The target is an ABM domain-containing protein.

Target sequence: MLTVIATLSSENSDAERLLTELENLQQSSRQEVGCLRYELSVKNDAEQTTYLVSEQWASNEHFEAHKNAPHFKAFGDAVGAFITSTNIDVYKTIG

Starting minibinder sequence: SIIERLEEEVDDLQRFLFFLEFALKSAVHEVEENREEVGEEVVEEAEEAYRIALSSISRLDRRLRRLRRRLRRQ

Folding the sequences together gives this model.
């Protein structure tokens, strides 16, 4: 099992667009075989909004399939022009 | 209009940078997962290359945002 922690930031003016697209991605990702958890959290600063995506995948193969999914590509196409930073960390789940 | 076309080209570049960042992170992760096979020196070199690439992408992304703002003022 894999745990994936991703953060995505945008200017506050883009925060609603980013949330809408993250909700669409979440809905589609939760339908994938091997998606065990896909949760969204938010943190706000004076200049930026940051979303945390907490994911759990049954295997590395399932996560690789997720990265190639049409809904992941659609997400990147929709938000890639205004995202100000991203970070993705992958962990082996131990508990 | 020419302004709208230029804005679309900037958006395309930013989308490309977004996907490039994900590809770089995935590649470095794969090297890290094979540390025992490729050796620590290879892992360290890949991690450094990733760090440099992310810094460059961040700087380019900021310049593209500035360009888009100036295009909108036209």
């Amino acid at each position: 099992m894999l745990t994936v922690i991703a953060t995505l930031s945008s200017e506050n003016s883009d925060a609603e667009r980013l949330l809408t697209e993250l909700e669409n991605l979440q809905q589609s990702s939760r339908q994938e075989v091997g998606c065990l958890r896909y949760e969204l959290s938010v943190k706000n600063d004076a200049e930026q909004t940051t979303y945390l995506v907490s994911e759990q995948w049954a295997s590395n193969e399932h996560f690789e399939a997720h990265k190639n999914a049409p809904h992941f590509k659609a997400f990147g196409d929709a938000v890639g022009a205004f995202i100000t930073s991203t970070n993705i960390d992958v962990y082996k789940t131990i508990g | 209009s020419i302004i709208e076309r230029l804005e679309e080209e900037v958006d395309d570049l930013q989308r490309f940078l977004f996907f490039l960042e994900f590809a770089l992170k995935s590649a470095v992760h794969e090297v890290e997962e094979n540390r025992e096979e490729v050796g620590e020196e290879v892992v360290e070199e890949a991690e450094e290359a990733y760090r440099i690439a992310l810094s460059s992408i961040s700087r380019l992304d900021r310049r593209l945002r500035r360009l888009r703002r100036r295009l909108r003022r036209q």

Every structure and every effect on binding described here was computed, and none was measured in an experiment.

## Trial 1: R15->Y and R65->N

The binder received R15->Y in helix 1 and R65->N in helix 2. The starting design could not be placed reliably on the target, so neither arginine had known partners. The variant scored below it and was also unplaced, leaving the drop unexplained. The start remained the parent, the best design so far.

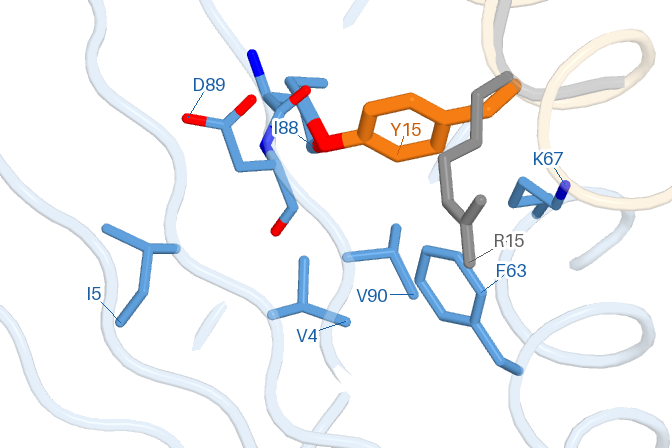
R15->Y near target K67, I88 and V90, with the old binder overlaid on the new pose (old side chain gray, new orange, target residues blue). In every panel, a dashed line is a polar contact in that particular model; the text counts only contacts that most of the models share.

## Trial 2: F18->W and F22->V

F18->W enlarged one helix 1 ring and F22->V removed another, both without established contacts. The pair underperformed the parent in silico and was dropped. No trustworthy binding mode emerged to suggest why.

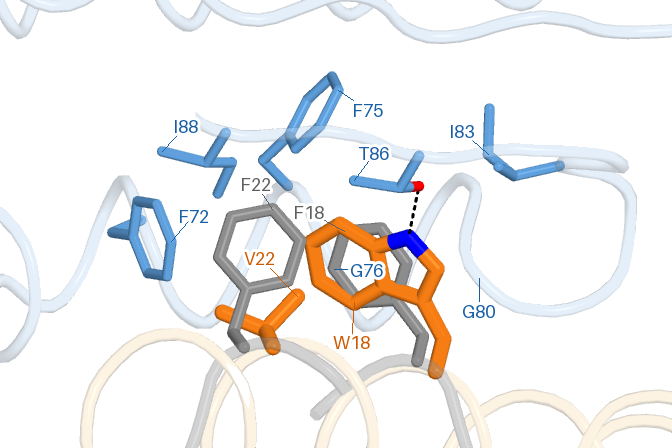
F18->W and F22->V beside target F72, F75 and I88.

## Trial 3: Q14->L and F22->W

Q14->L and F22->W changed two helix 1 residues whose partners were still unknown. This variant outperformed the parent in silico and replaced it. It had a defined pose, with binder L14 against target A81 and binder W22 among target A6, F63, K67, F72 and I88. Added nonpolar surface probably helped seat the helix, though neither swap could be credited alone.

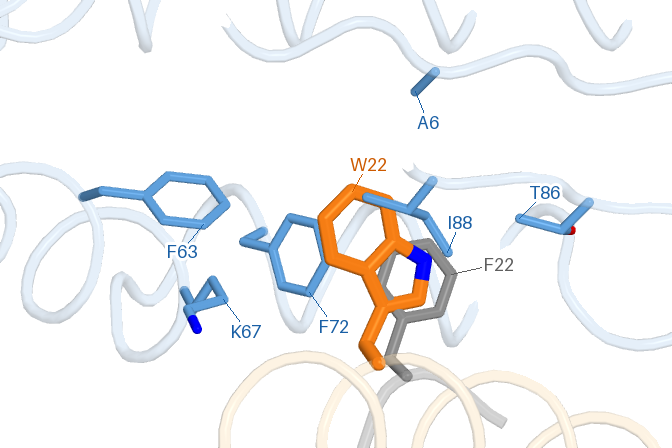
F22->W with target A6, F63, K67, F72 and I88.

## Trial 4: E21->L

E21->L removed a helix 1 acid that rested against target I88. The variant scored about level with the parent and was not kept. The leucine touched target T86 and I88, and binder F18 reached target I83, but the extra packing apparently offered little.

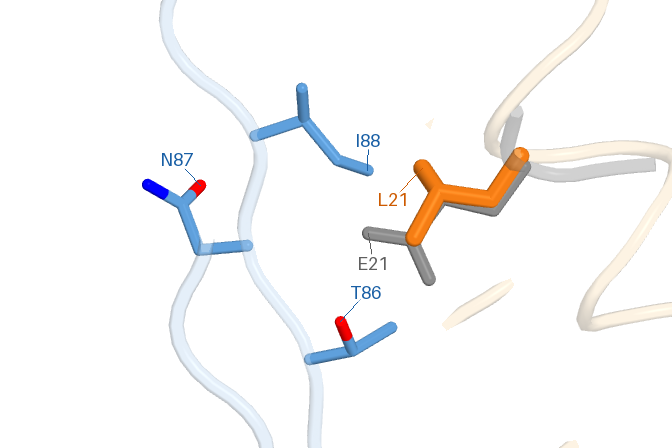
E21->L beside target T86, N87 and I88.

## Trial 5: F18->T

F18->T put a small polar side chain where the binder's ring lay on target F75, G76 and G80. It scored far below the parent, and the pose became uncertain. Glycines lack side chains and let a flat ring approach the backbone, a surface that threonine probably could not cover.

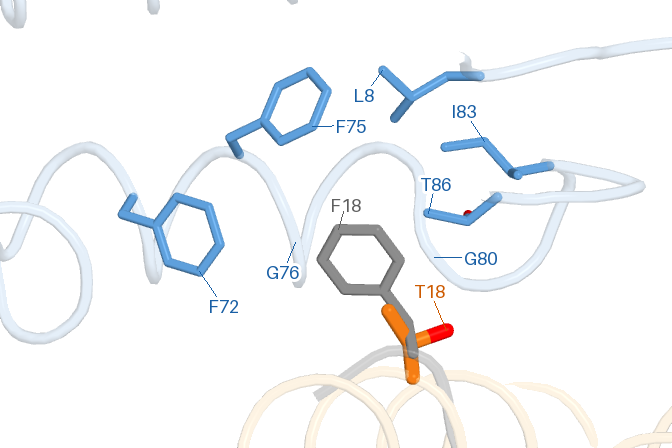
F18->T overlaid on the parent's pose, near target F75, G76 and G80.

## Trial 6: L14->Y

Binder L14 touched A81 in a target loop, and L14->Y made it aromatic. The swap underperformed the parent in silico by a wide margin, leaving no dependable placement. Tyrosine may have been too long and rigid to sit against that loop.

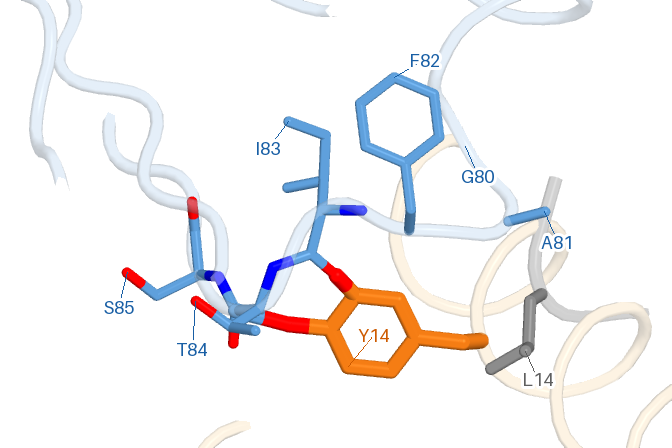
L14->Y beside target G80, A81, F82 and I83.

## Trial 7: F18->S and S26->F

F18->S removed the ring on target F75, G76 and G80, while S26->F replaced a helix 1 serine hydrogen-bonded to target K67. Together they scored far below the parent, and the binding mode was unresolved. Losing the ring might have sufficed, as with threonine, so the cost of S26->F was unclear.

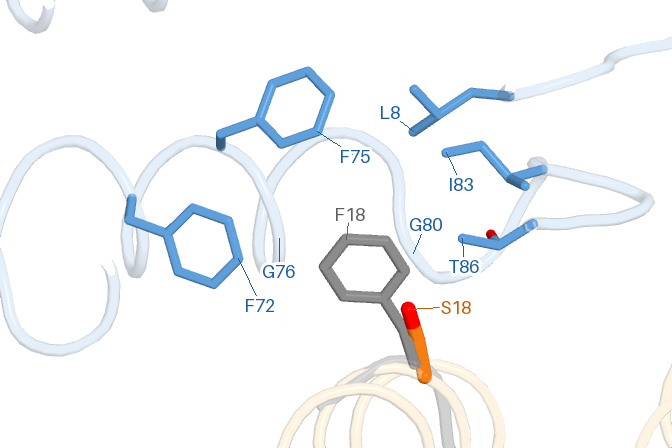
F18->S superimposed on the parent's pose, with target F75, G76 and G80.

## Trial 8: F19->T

F19->T shortened a helix 1 residue that lay across F72, K73, G76 and D77 of a target helix. The variant heavily underperformed the parent in silico and could not be positioned with confidence. Binder F18 and F19 probably covered that helix together, and threonine offered too little surface.

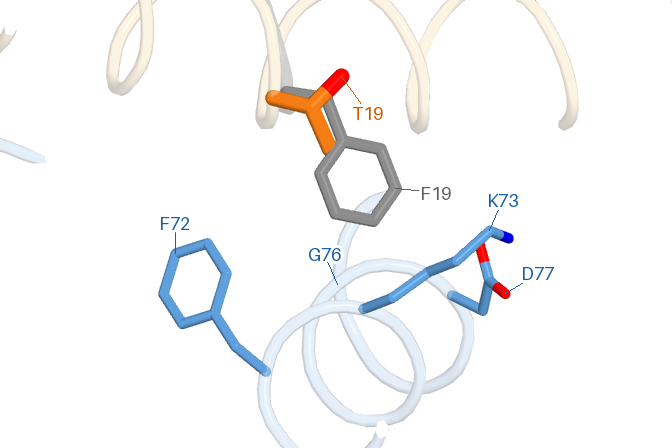
F19->T with target F72, K73, G76 and D77.

## Trial 9: L54->K

L54->K changed a helix 2 leucine that had no consistent target partner. It scored above the parent and was carried forward. The lysine hydrogen-bonded to the backbone of target T86. Elsewhere, binder E33 bonded to target N60, binder R65 met target T84, and binder E30 no longer sat close to the like-charged target E64. A long, flexible hydrogen-bond donor likely suited the strand backbone, which leucine's side chain could not bond to.

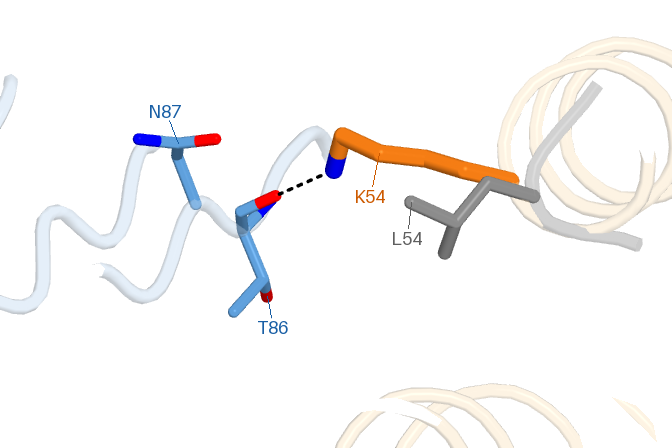
L54->K beside target T86 and N87.

## Trial 10: F18->Y

F18->Y added a hydroxyl to the ring that now contacted target L8, F75, G76 and G80. The result scored far below the parent, without a reliable pose. Aromaticity alone seemed insufficient, perhaps because this snug, nonpolar site had no room or partner for the hydroxyl.

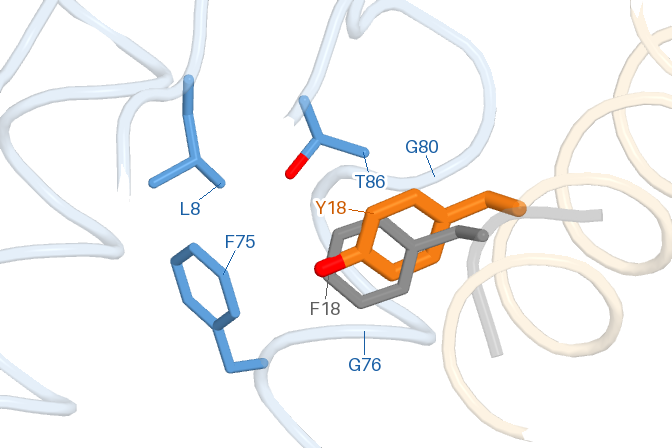
F18->Y among target L8, F75, G76 and G80.

## Trial 11: F18->N and K54->T

F18->N replaced the same ring with an amide, and K54->T shortened the lysine bonded to target T86. In silico, the pair greatly underperformed the parent and had no settled placement. Lost ring packing was a plausible cause, but the two effects could not be separated.

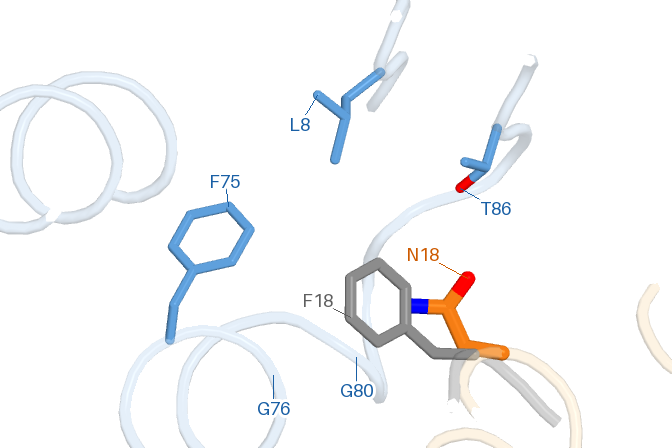
F18->N laid over the parent's pose, near target L8, F75 and T86.

## Trial 12: L14->V and F19->L

L14->V trimmed the residue on target A81, and F19->L trimmed the one on target K73, G76 and D77. The variant scored far below the parent, with its position on the target uncertain. Both replacements were hydrophobic, suggesting that reach or shape also mattered at one or both sites.

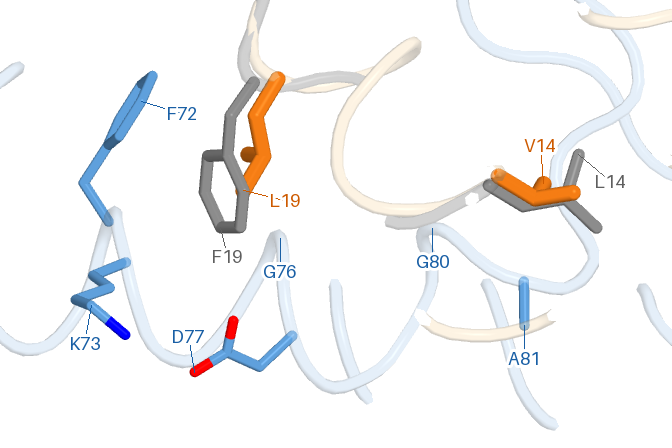
F19->L and L14->V with target K73, G76, D77 and A81.

## Trial 13: D61->R

D61->R reversed the charge of a helix 2 residue that only grazed target I83 and T84. It outperformed the parent in silico by a large margin and became the new parent. The arginine lay against target T84, and binder R65 formed a salt bridge with target E11. Target T86 gained packing from binder F18, while binder E21 switched from packing against it to hydrogen bonding. Arginine's reach probably helped, and removing the acid may have freed R65, one helical turn away, to pair with the target.

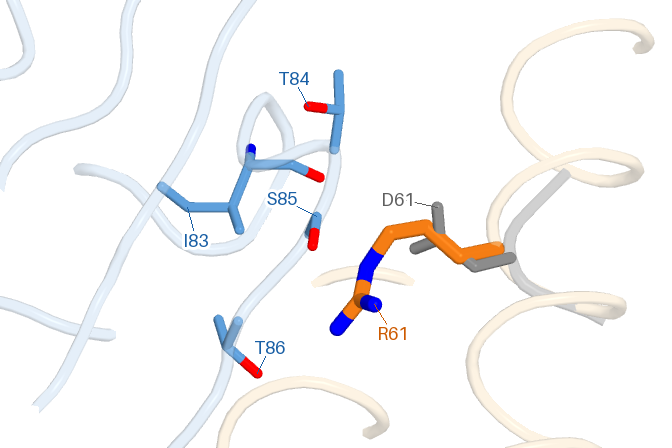
D61->R beside target I83, T84, S85 and T86.

## Trial 14: H29->E and R68->W

H29->E replaced a helix 1 histidine that bonded to target N60 and touched V90. R68->W replaced a helix 2 arginine bonded to the backbone of target A81. The combination scored below the parent.

Binder E29 still touched target V90 and formed a salt bridge with target K67, but it also approached the target's acidic E64. Binder W68 found no stable partner, and R65 took over its predecessor's backbone bond. Binder R15 lost a bond to target D77. Charge repulsion or the lost hydrogen bonds may have outweighed the new salt bridge.

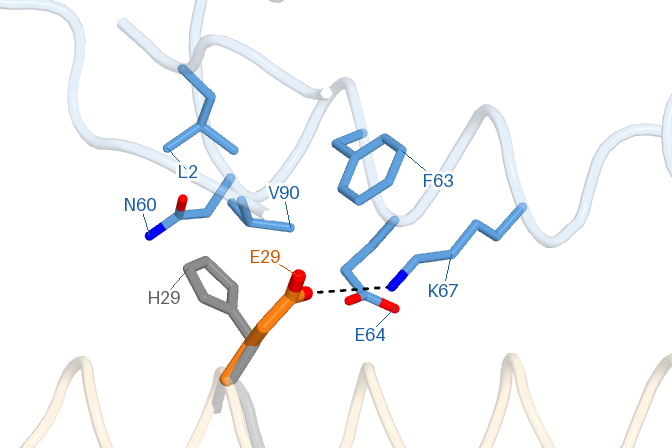
H29->E with target N60, E64, K67 and V90.

## Trial 15: E21->Q and W22->V

E21->Q neutralized the acid bonded to target T86, and W22->V shrank the residue lying among target A6, F63, K67, F72 and I88. The pair scored above the parent, and both swaps were kept.

Binder Q21 bonded to the backbone of target T86, while V22 retained only target K67 and F72. Binder F18 exchanged target L8 and T86 for F72 and I83, and binder K54 moved its bond to target N87. Glutamine can donate a hydrogen bond to a backbone carbonyl, which glutamate normally cannot, and valine may have let F18 settle differently. Neither swap was isolated, but tryptophan was evidently dispensable here.

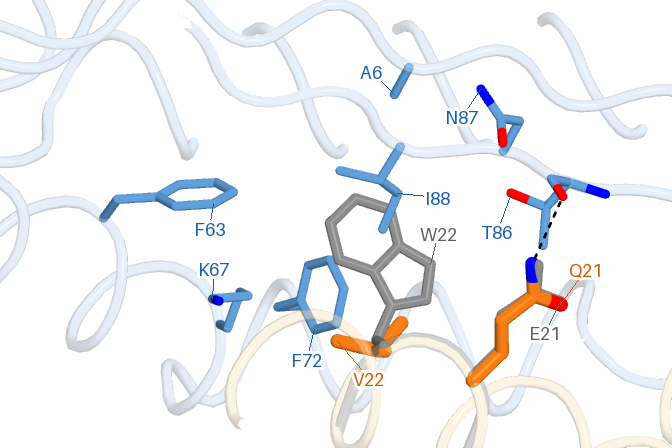
W22->V and E21->Q with target K67, F72, T86 and I88.

## Trial 16: F18->H and R68->I

F18->H altered the ring on target F72, F75, G76, G80 and I83, and R68->I replaced the arginine bonded to target A81. This design underperformed the parent in silico by a long way. Binder H18 lost target F72 and F75, and I68 made no lasting contact. The smaller, more polar ring probably suited those phenylalanines poorly, though the second swap may have contributed.

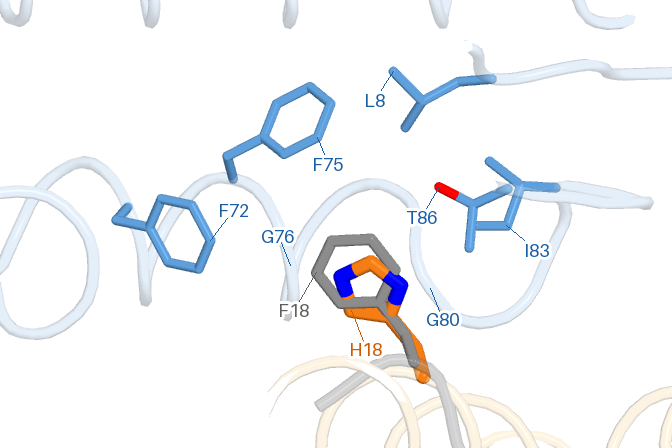
F18->H among target F72, F75, G76, G80 and I83.

## Trial 17: R68->Q

R68->Q put a neutral amide in place of the arginine bonded to the backbone of target A81. It scored roughly even with the parent, which was retained. Glutamine preserved the bond, binder R65 also bonded to A81, and binder R69 paired with target E11. Hydrogen bonding may have mattered more than charge at position 68, or the neighboring arginines may have compensated.

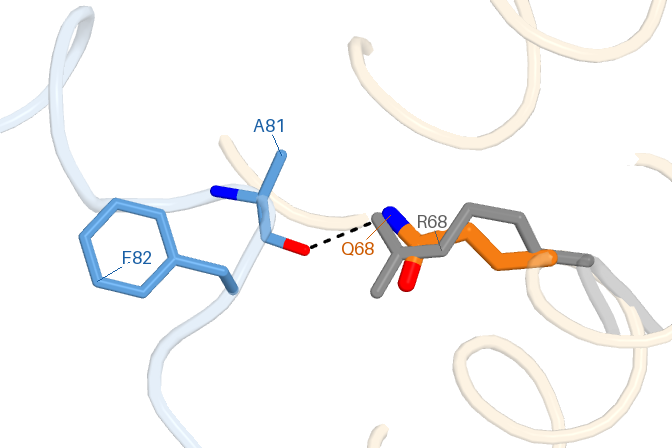
R68->Q beside target A81 and F82.

## Trial 18: F18->I and R65->K

F18->I removed the ring contacting target F72 and F75. R65->K changed an arginine that paired with target E11, bonded to the F82 backbone and touched T84. Together the swaps scored far below the parent. Binder I18 reached only target G80 and I83, while K65 bonded to the backbone of target I83 and lacked the salt bridge. Keeping hydrophobicity and charge apparently could not replace the flat ring, arginine's branched bonding group, or both.

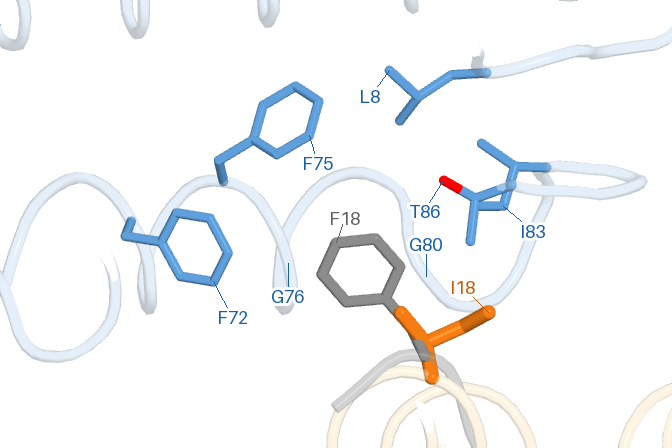
F18->I with target F72, F75, G80 and I83.

## Trial 19: F18->W and R68->E

F18->W enlarged the ring beside target F72 and F75, and R68->E reversed the charge of the residue bonded to target A81. The variant underperformed the parent in silico. Binder W18 kept the ring's partners, added target L8 and bonded to target T86, but binder V22 lost target K67 and E68 merely brushed A81. The larger ring may have displaced its neighbors, or glutamate's inability to donate the backbone bond may have been the cost.

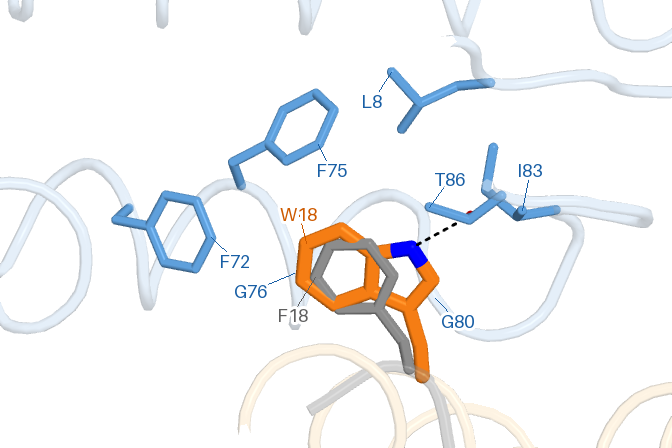
F18->W among target L8, F72, F75 and T86.

## What the predictions favor

The best design came from trial 15 and scored far above the start, with a confidently predicted interface. Its net swaps were Q14->L, E21->Q, F22->V, L54->K and D61->R.

Final sequence: SIIERLEEEVDDLLRFLFFLQVALKSAVHEVEENREEVGEEVVEEAEEAYRIAKSSISRLRRRLRRLRRRLRRQ

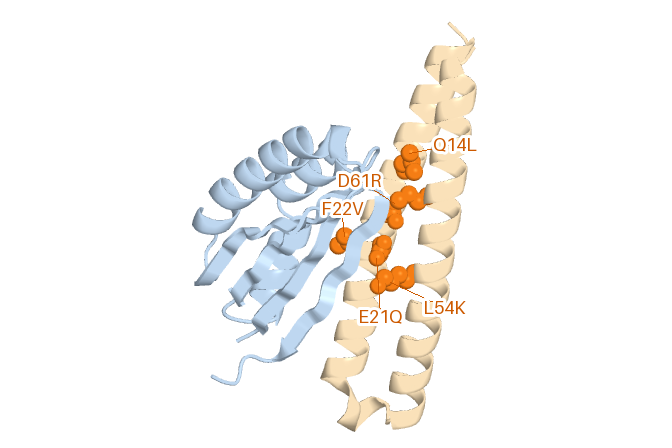
The final complex, with the target pale blue, the binder pale orange and side chains that differ from the start as orange spheres.

On binder helix 1, the predictions favor a closely fitted nonpolar patch: F18 against target F72, F75, G76, G80 and I83, F19 along the same target helix, and L14 on target A81. Valine can suffice at binder position 22, at least alongside Q21.

Around that patch, they favor long polar side chains. Binder Q21, K25 and K54 bond to the target strand from T86 to I88, R61 rests on target T84, and R65 pairs with target E11. The individual evidence is clearest for K54 and R61. Position 68 accepts arginine or glutamine as a donor to the target backbone, while binder S26, H29 and E33 meet the polar target patch of N60, E64 and K67.

The predictions argue against replacing binder F18, even with tyrosine, and against threonine at 19, tyrosine at 14 or aspartate at 61. Acids at binder positions 29 and 68 also look unfavorable, although they appeared only in paired swaps.